Biochemist: The target is a DUF2132 domain-containing protein: MSQQDLNGGTLETIVTRLQAHYGWAELGKRIDINCFISDPSIKSSLKFLRKTPWARSKVEQLYLETRFTN

The starting minibinder has 93 residues: STPAERRERIIAGYQFILDFFLDQARRARKHIAGYLGTPRAKRVFGEIERVAKDFQAAIDARDVPKSRAASHRAHDALMKLFTLVDDIDAANQ

Modelled complex:
Amino acid sequence: MSQQDLNGGTLETIVTRLQAHYGWAELGKRIDINCFISDPSIKSSLKFLRKTPWARSKVEQLYLETRFTN
Amino acid sequence: STPAERRERIIAGYQFILDFFLDQARRARKHIAGYLGTPRAKRVFGEIERVAKDFQAAIDARDVPKSRAASHRAHDALMKLFTLVDDIDAANQ
């Protein structure tokens, strides 16, 4: 019933890891979404992505494609 | 793919974004119909109308830089719309 209630935490982890890995400037180059470019923050990005499925899909795809360094 | 084919895909992507933006505006108008006369709603939907006009014009002109700039304006307008709707929903709890 409430699997969507759990997705918010997973999305926050994804955005946090991407931001730490790329930084906002590079992230904005890879995904052209204003929340990564203009006054970027985790909070504002999550607000937009939670309501915008096409943007969330781009973020999730980038996460799957990213090789995080250990 | 050719440069022209790449441009077509880019413009198609912006058309999809504009269509999403317009759909969200349409859904919100129905959802908050009783509040459309308020000054705040008039400001939010007025901005949406101006952004949608500029965005469609840029897409029709096949102007990628203008389409990109318009998509950022659409993002900002959507954030204001989402906040307006959330505030009304909270007030109706």

What is the site like?

Structural biologist: The target presents Asn34, Ile37, Ser44, Lys47, Phe48, Lys51, Pro53 and Trp54 on helices, and Asp32, Ile33 and Thr52 on loops, mixing nonpolar surface with polar and charged groups. Every structure and binding verdict here is computed, not measured.

Biochemist: Call the best design so far the reference. Does Asp86→Gly, in the binder's helix 3, make it a weaker binder?

Structural biologist: The starting binder has no reliable placement on the target, so none of its residues has assignable contacts. Yes, predicted binding is weaker. Glycine can destabilise a helix, though no contacts explain this result.

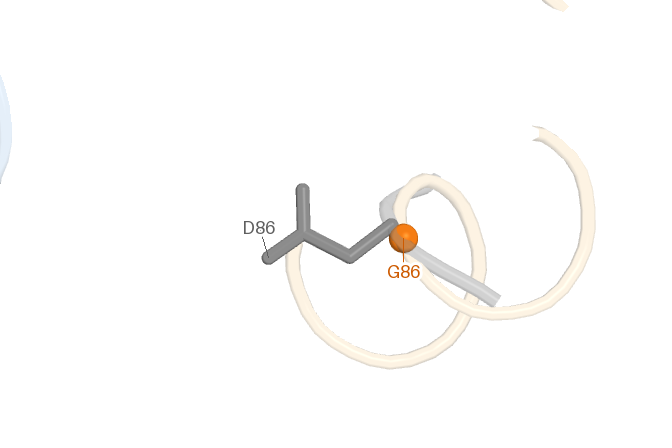
Asp86→Gly, with the old side chain gray and the new residue orange; target residues, blue in close-ups, are too distant to draw here. Here and below, any dashes link polar atoms that lie close in one sampled model; some don't hold up in repeat predictions, and the text doesn't count them.

Biochemist: Does Asp86→Phe impair binding?

Structural biologist: Yes, modelled binding is impaired. An aromatic ring in place of the acid leaves the placement uncertain.

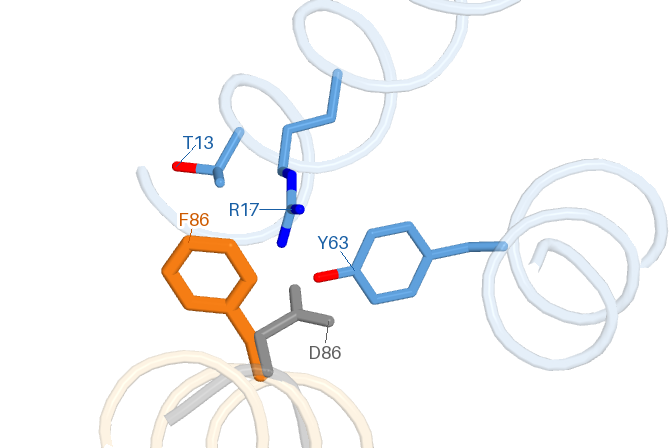
Asp86→Phe, with target Thr13, Arg17 and Tyr63.

Biochemist: True or false: Phe16→Tyr in helix 1, with His72→Asn and Thr83→Gln in helix 3, changes binding very little.

Structural biologist: False; predicted binding deteriorates. Without a dependable complex or separate swaps, none can be singled out.

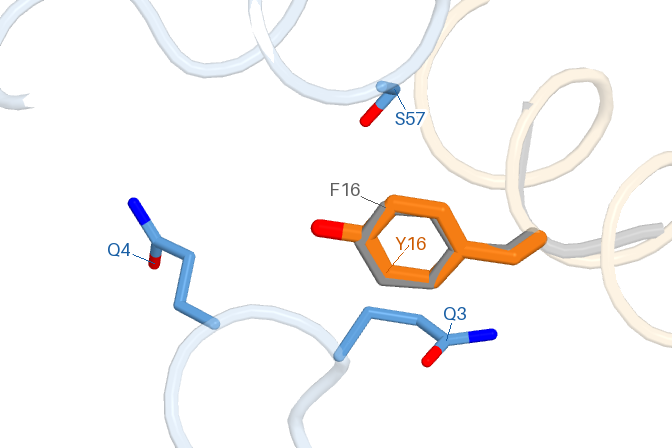
Phe16→Tyr, with target Gln3, Gln4 and Ser57.

Biochemist: Is complex formation favoured or disfavoured by Met79→Ile in helix 3?

Structural biologist: Disfavoured, in the prediction. Isoleucine branches near the backbone and may suit the helix less well, but the interface remains undefined.

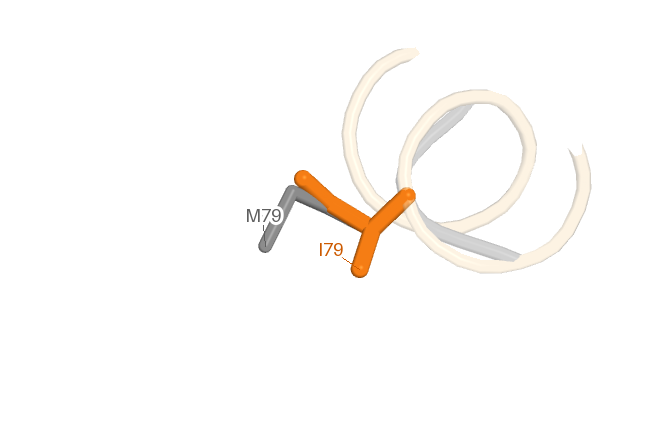
Met79→Ile, with no target residue near enough to draw.

Biochemist: If helix 3 carried Arg68→Pro, Asp76→Asn and Phe82→Asn, would binding get stronger?

Structural biologist: No, it is expected to weaken instead. Proline could disrupt the helix, although the other swaps may contribute.

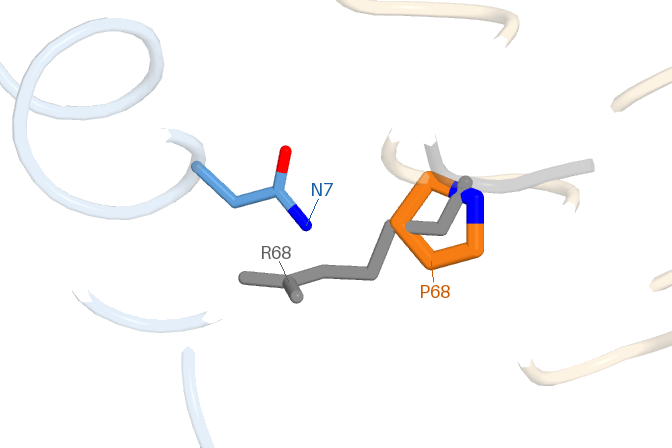
Arg68→Pro, with target Asn7.

Biochemist: Does Ile17→Met in helix 1, with His72→Lys and Asp86→Trp, make a weaker binder?

Structural biologist: Yes, weaker as modelled, with no trustworthy contacts to say why.

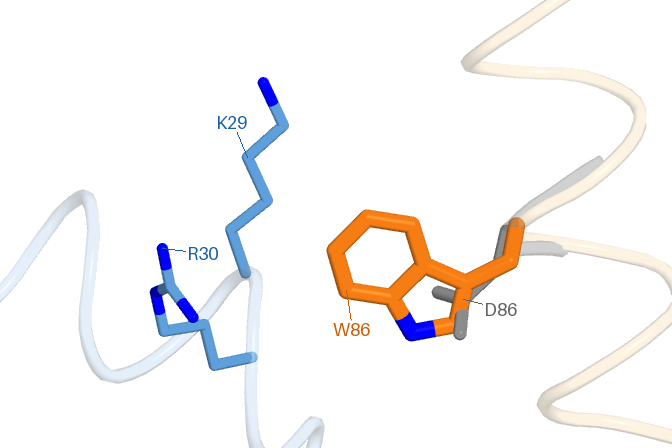
Asp86→Trp, with target Lys29 and Arg30.

Biochemist: Does Phe82→Trp impair binding?

Structural biologist: Yes, predicted binding suffers. The larger ring leaves the binder's position unresolved.

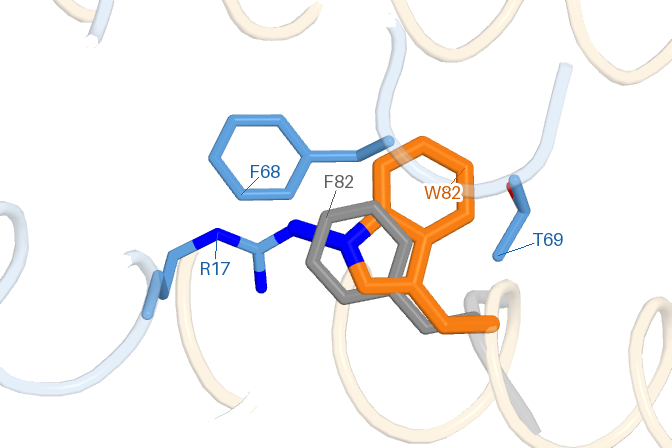
Phe82→Trp, with target Arg17, Phe68 and Thr69.

Biochemist: True or false: Phe20→Tyr in helix 1, with Arg68→Val and Met79→Glu, makes little difference.

Structural biologist: False; computed binding deteriorates. This design is more negatively charged, but I cannot tie that to any contact.

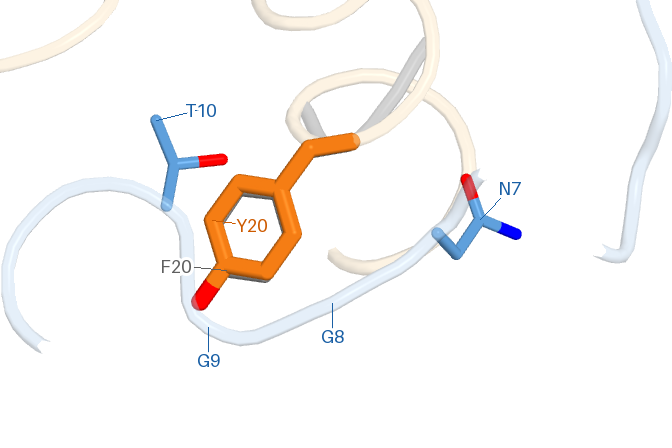
Phe20→Tyr, with target Asn7, Gly8, Gly9 and Thr10.

Biochemist: Does Arg68→Lys favour or disfavour the complex?

Structural biologist: It is predicted to disfavour it. The positive charge is retained, so arginine's shape or hydrogen bonding may matter, though the docking is too uncertain to tell.

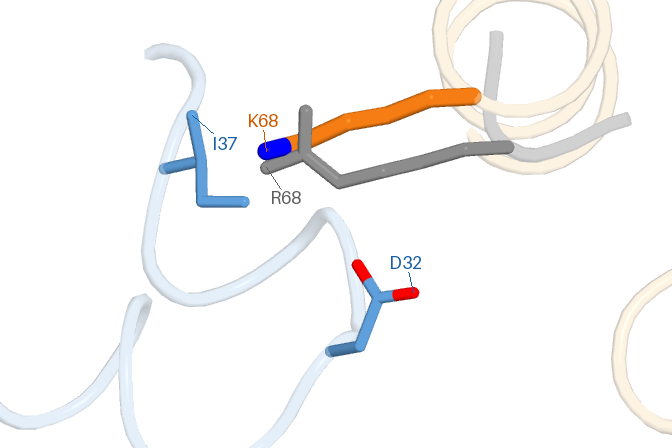
Arg68→Lys, with target Asp32 and Ile37.

Biochemist: If the binder carried Phe82→Ala, would binding strengthen?

Structural biologist: No, it is predicted to weaken. Both shrinking and enlarging this side chain lose ground, perhaps reflecting a preference for phenylalanine's size.

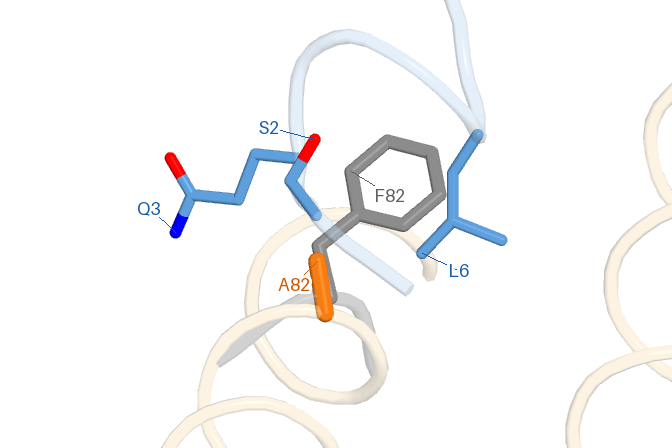
Phe82→Ala, with target Ser2, Gln3 and Leu6.

Biochemist: Do His75→Ile, Thr83→Glu and Asp86→Gln, all in helix 3, weaken the binder?

Structural biologist: Yes, modelled binding is weaker. No credible interface emerges to explain it.

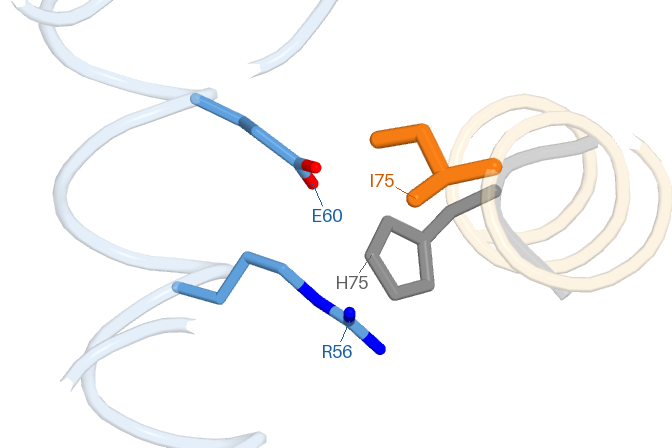
His75→Ile, with target Arg56 and Glu60.

Biochemist: Does Tyr14→Asn in helix 1, with His72→Trp and His75→Ile, impair binding?

Structural biologist: Yes, according to the prediction. Helix 3 becomes more hydrophobic, yet this design finds no convincing placement.

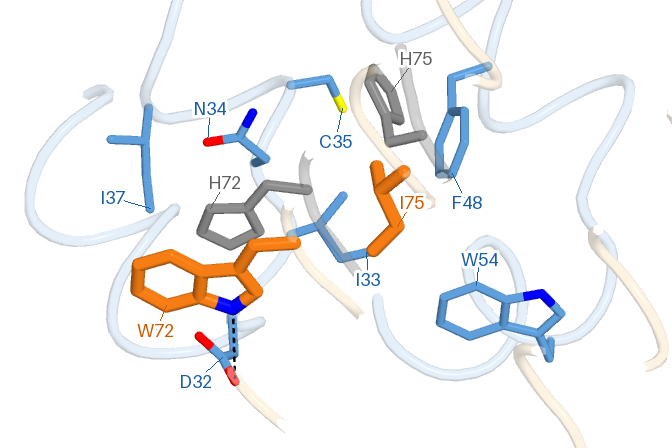
His75→Ile and His72→Trp, with target residues including Asp32, Ile33, Asn34, Phe48 and Trp54.

Biochemist: True or false: Tyr14→His, His72→Gln and Asp76→Lys together barely alter binding.

Structural biologist: False; predicted binding declines. One swap reverses a charge, but the cause remains unclear.

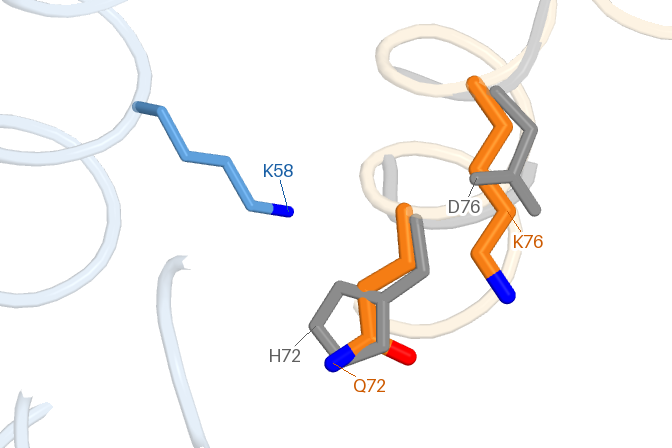
His72→Gln and Asp76→Lys, with target Lys58.

Biochemist: Is complex formation favoured or disfavoured by Ile17→Val?

Structural biologist: Disfavoured, as computed. The smaller side chain might cost some packing, though no reliable contacts confirm that.

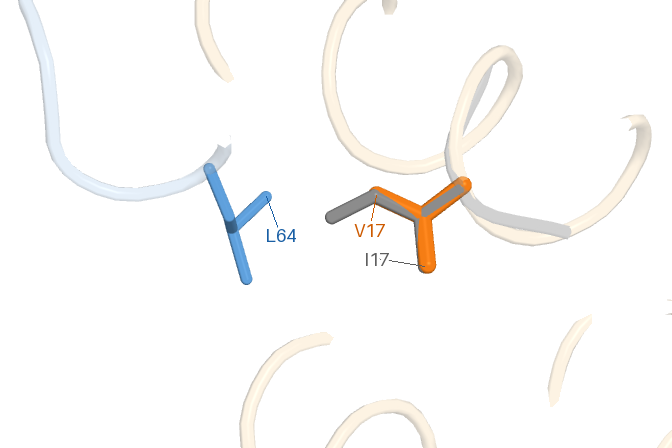
Ile17→Val, with target Leu64.

Biochemist: If helix 3 carried Val85→Glu, would binding get stronger?

Structural biologist: The reference is still the starting binder, so Val85 has no assignable partner. Yes, predicted binding gets far stronger, and this design becomes the reference. Glu85 makes no consistent contact with the target, so contacts do not explain the gain. Its charge might complement the site's lysines at a distance, or losing valine might discourage competing orientations.

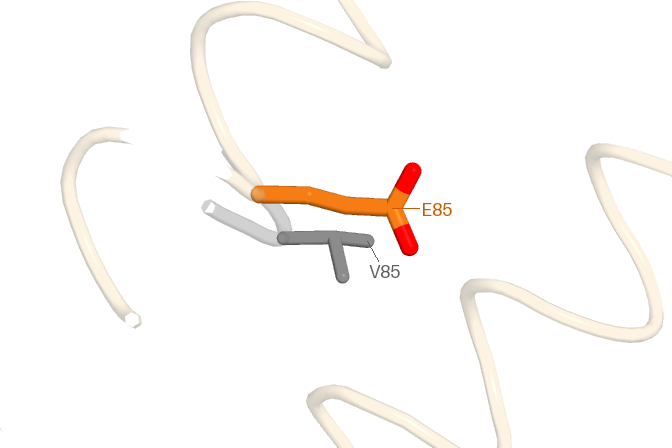
Val85→Glu, with no target residue near enough to draw.

Biochemist: With Glu85 kept, do His75→Gln, Met79→Leu and Ile88→Val in helix 3 make a weaker binder?

Structural biologist: In the reference, His75 rests against target Ile33, Asn34, Phe48 and Trp54 and hydrogen-bonds to Asn34's backbone. Met79 touches target Ser44, Lys47 and Phe48, while Ile88 has no regular target partner. No, the prediction is a stronger binder, and all three swaps join the reference.

Gln75 preserves histidine's contacts, including the hydrogen bond. Leu79 keeps Lys47 and Phe48 but leaves Ser44, and Val88 likewise lacks a lasting contact. Elsewhere, binder Phe82 gains packing against target Phe48, and binder Asp86 gains a salt bridge to target Lys47, while binder His72 loses its packing against target Asp32. Helix 3 may sit better around Phe48, but no swap can take sole credit.

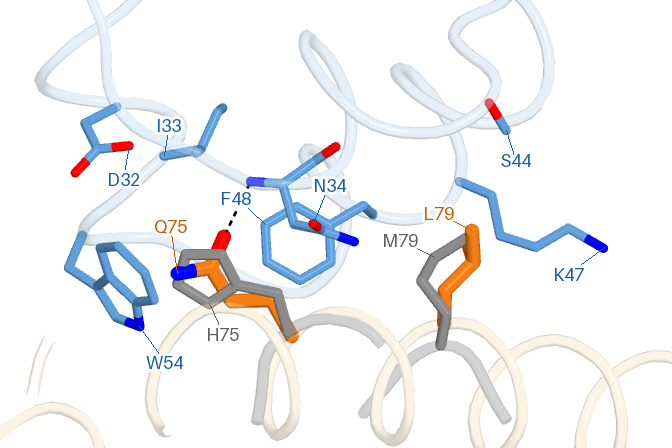
His75→Gln and Met79→Leu, with target residues including Ile33, Asn34, Ser44, Lys47, Phe48 and Trp54.

Biochemist: Does Leu79→Arg impair binding?

Structural biologist: Leu79 lies against target Lys47 and Phe48. Yes, predicted binding is severely impaired, so leucine stays. Arg79 still touches Phe48 but leaves Lys47, meeting target Cys35 and hydrogen-bonding to the backbone of target Ser38. Binder His72 also loses its packing against target Asn34.

A long, positive side chain may fit poorly beside Lys47, disturbing more than its hydrogen bond repays. Still, isoleucine's result in the starting binder suggests that being nonpolar is not sufficient here.

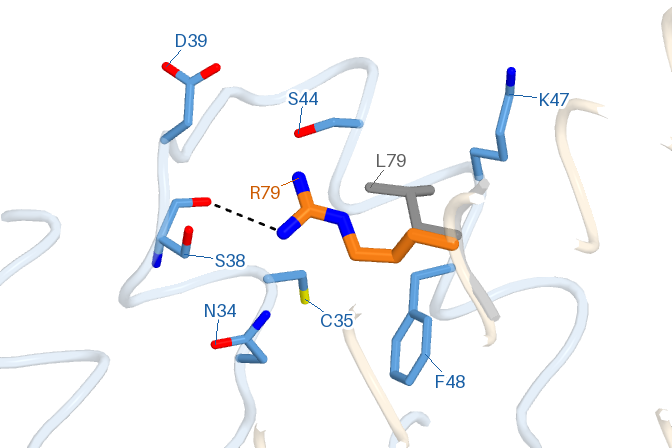
Leu79→Arg, with target residues including Asn34, Cys35, Ser38, Lys47 and Phe48.

Biochemist: True or false: compared with the reference, Asp76→Gln in helix 3 changes binding very little.

Structural biologist: Asp76 only grazes target Asn34. True; predicted binding is about the same, and the reference keeps aspartate. Gln76 makes fuller contact with Asn34, which apparently adds little.

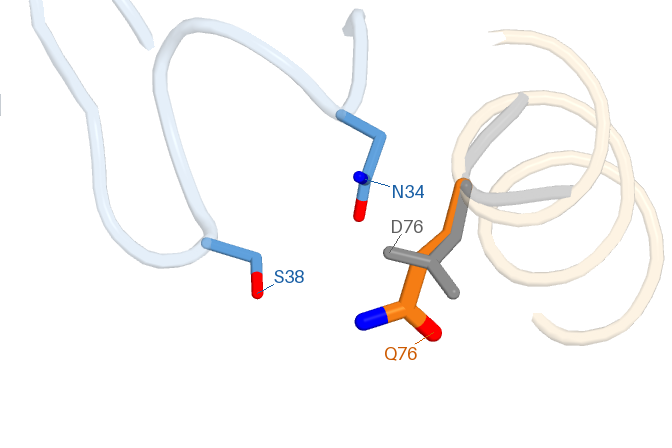
Asp76→Gln, with target Asn34 and Ser38.

Biochemist: Which design is best overall?

Structural biologist: The one carrying His75→Gln, Met79→Leu, Val85→Glu and Ile88→Val. Its interface is confidently modelled, and its predicted binding far exceeds the starting binder's.

Its sequence is: STPAERRERIIAGYQFILDFFLDQARRARKHIAGYLGTPRAKRVFGEIERVAKDFQAAIDARDVPKSRAASHRAQDALLKLFTLEDDVDAANQ

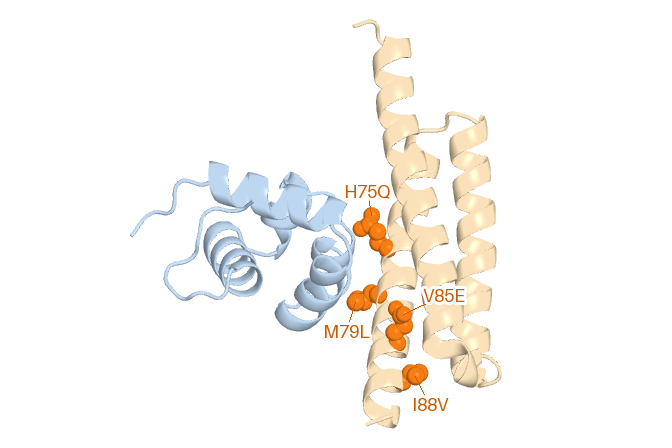
The whole final complex, with the target pale blue, the binder pale orange and side chains that differ from the start as orange spheres.

Biochemist: What does this target want from a binder?

Structural biologist: The predictions favour nonpolar cover for the target's Phe48 and Trp54. From binder helix 1, Phe16, Ile17 and Phe20 meet Trp54, with Phe20 also covering target Thr52 and Pro53. From helix 3, Leu78, Leu79 and Phe82 gather around Phe48, with Leu79 also touching target Lys47 and Phe82 touching target Lys51. Binder Gln75 lies against both aromatic residues while hydrogen-bonding to the backbone of target Asn34.

They also favour complementary polar groups at either end. Binder Arg68 forms a salt bridge and His72 a hydrogen bond with target Asp32, while binder Asp86 pairs with target Lys47 and Lys51. These roles come from the modelled complex, and several lack a single-swap test.

Glutamate is strongly preferred over valine at binder position 85, so residues without direct contacts deserve attention too. The predictions argue against arginine at 79 and, less informatively because those designs lack a reliable placement, against valine at 17, lysine at 68, isoleucine at 79, alanine or tryptophan at 82, and glycine or phenylalanine at 86.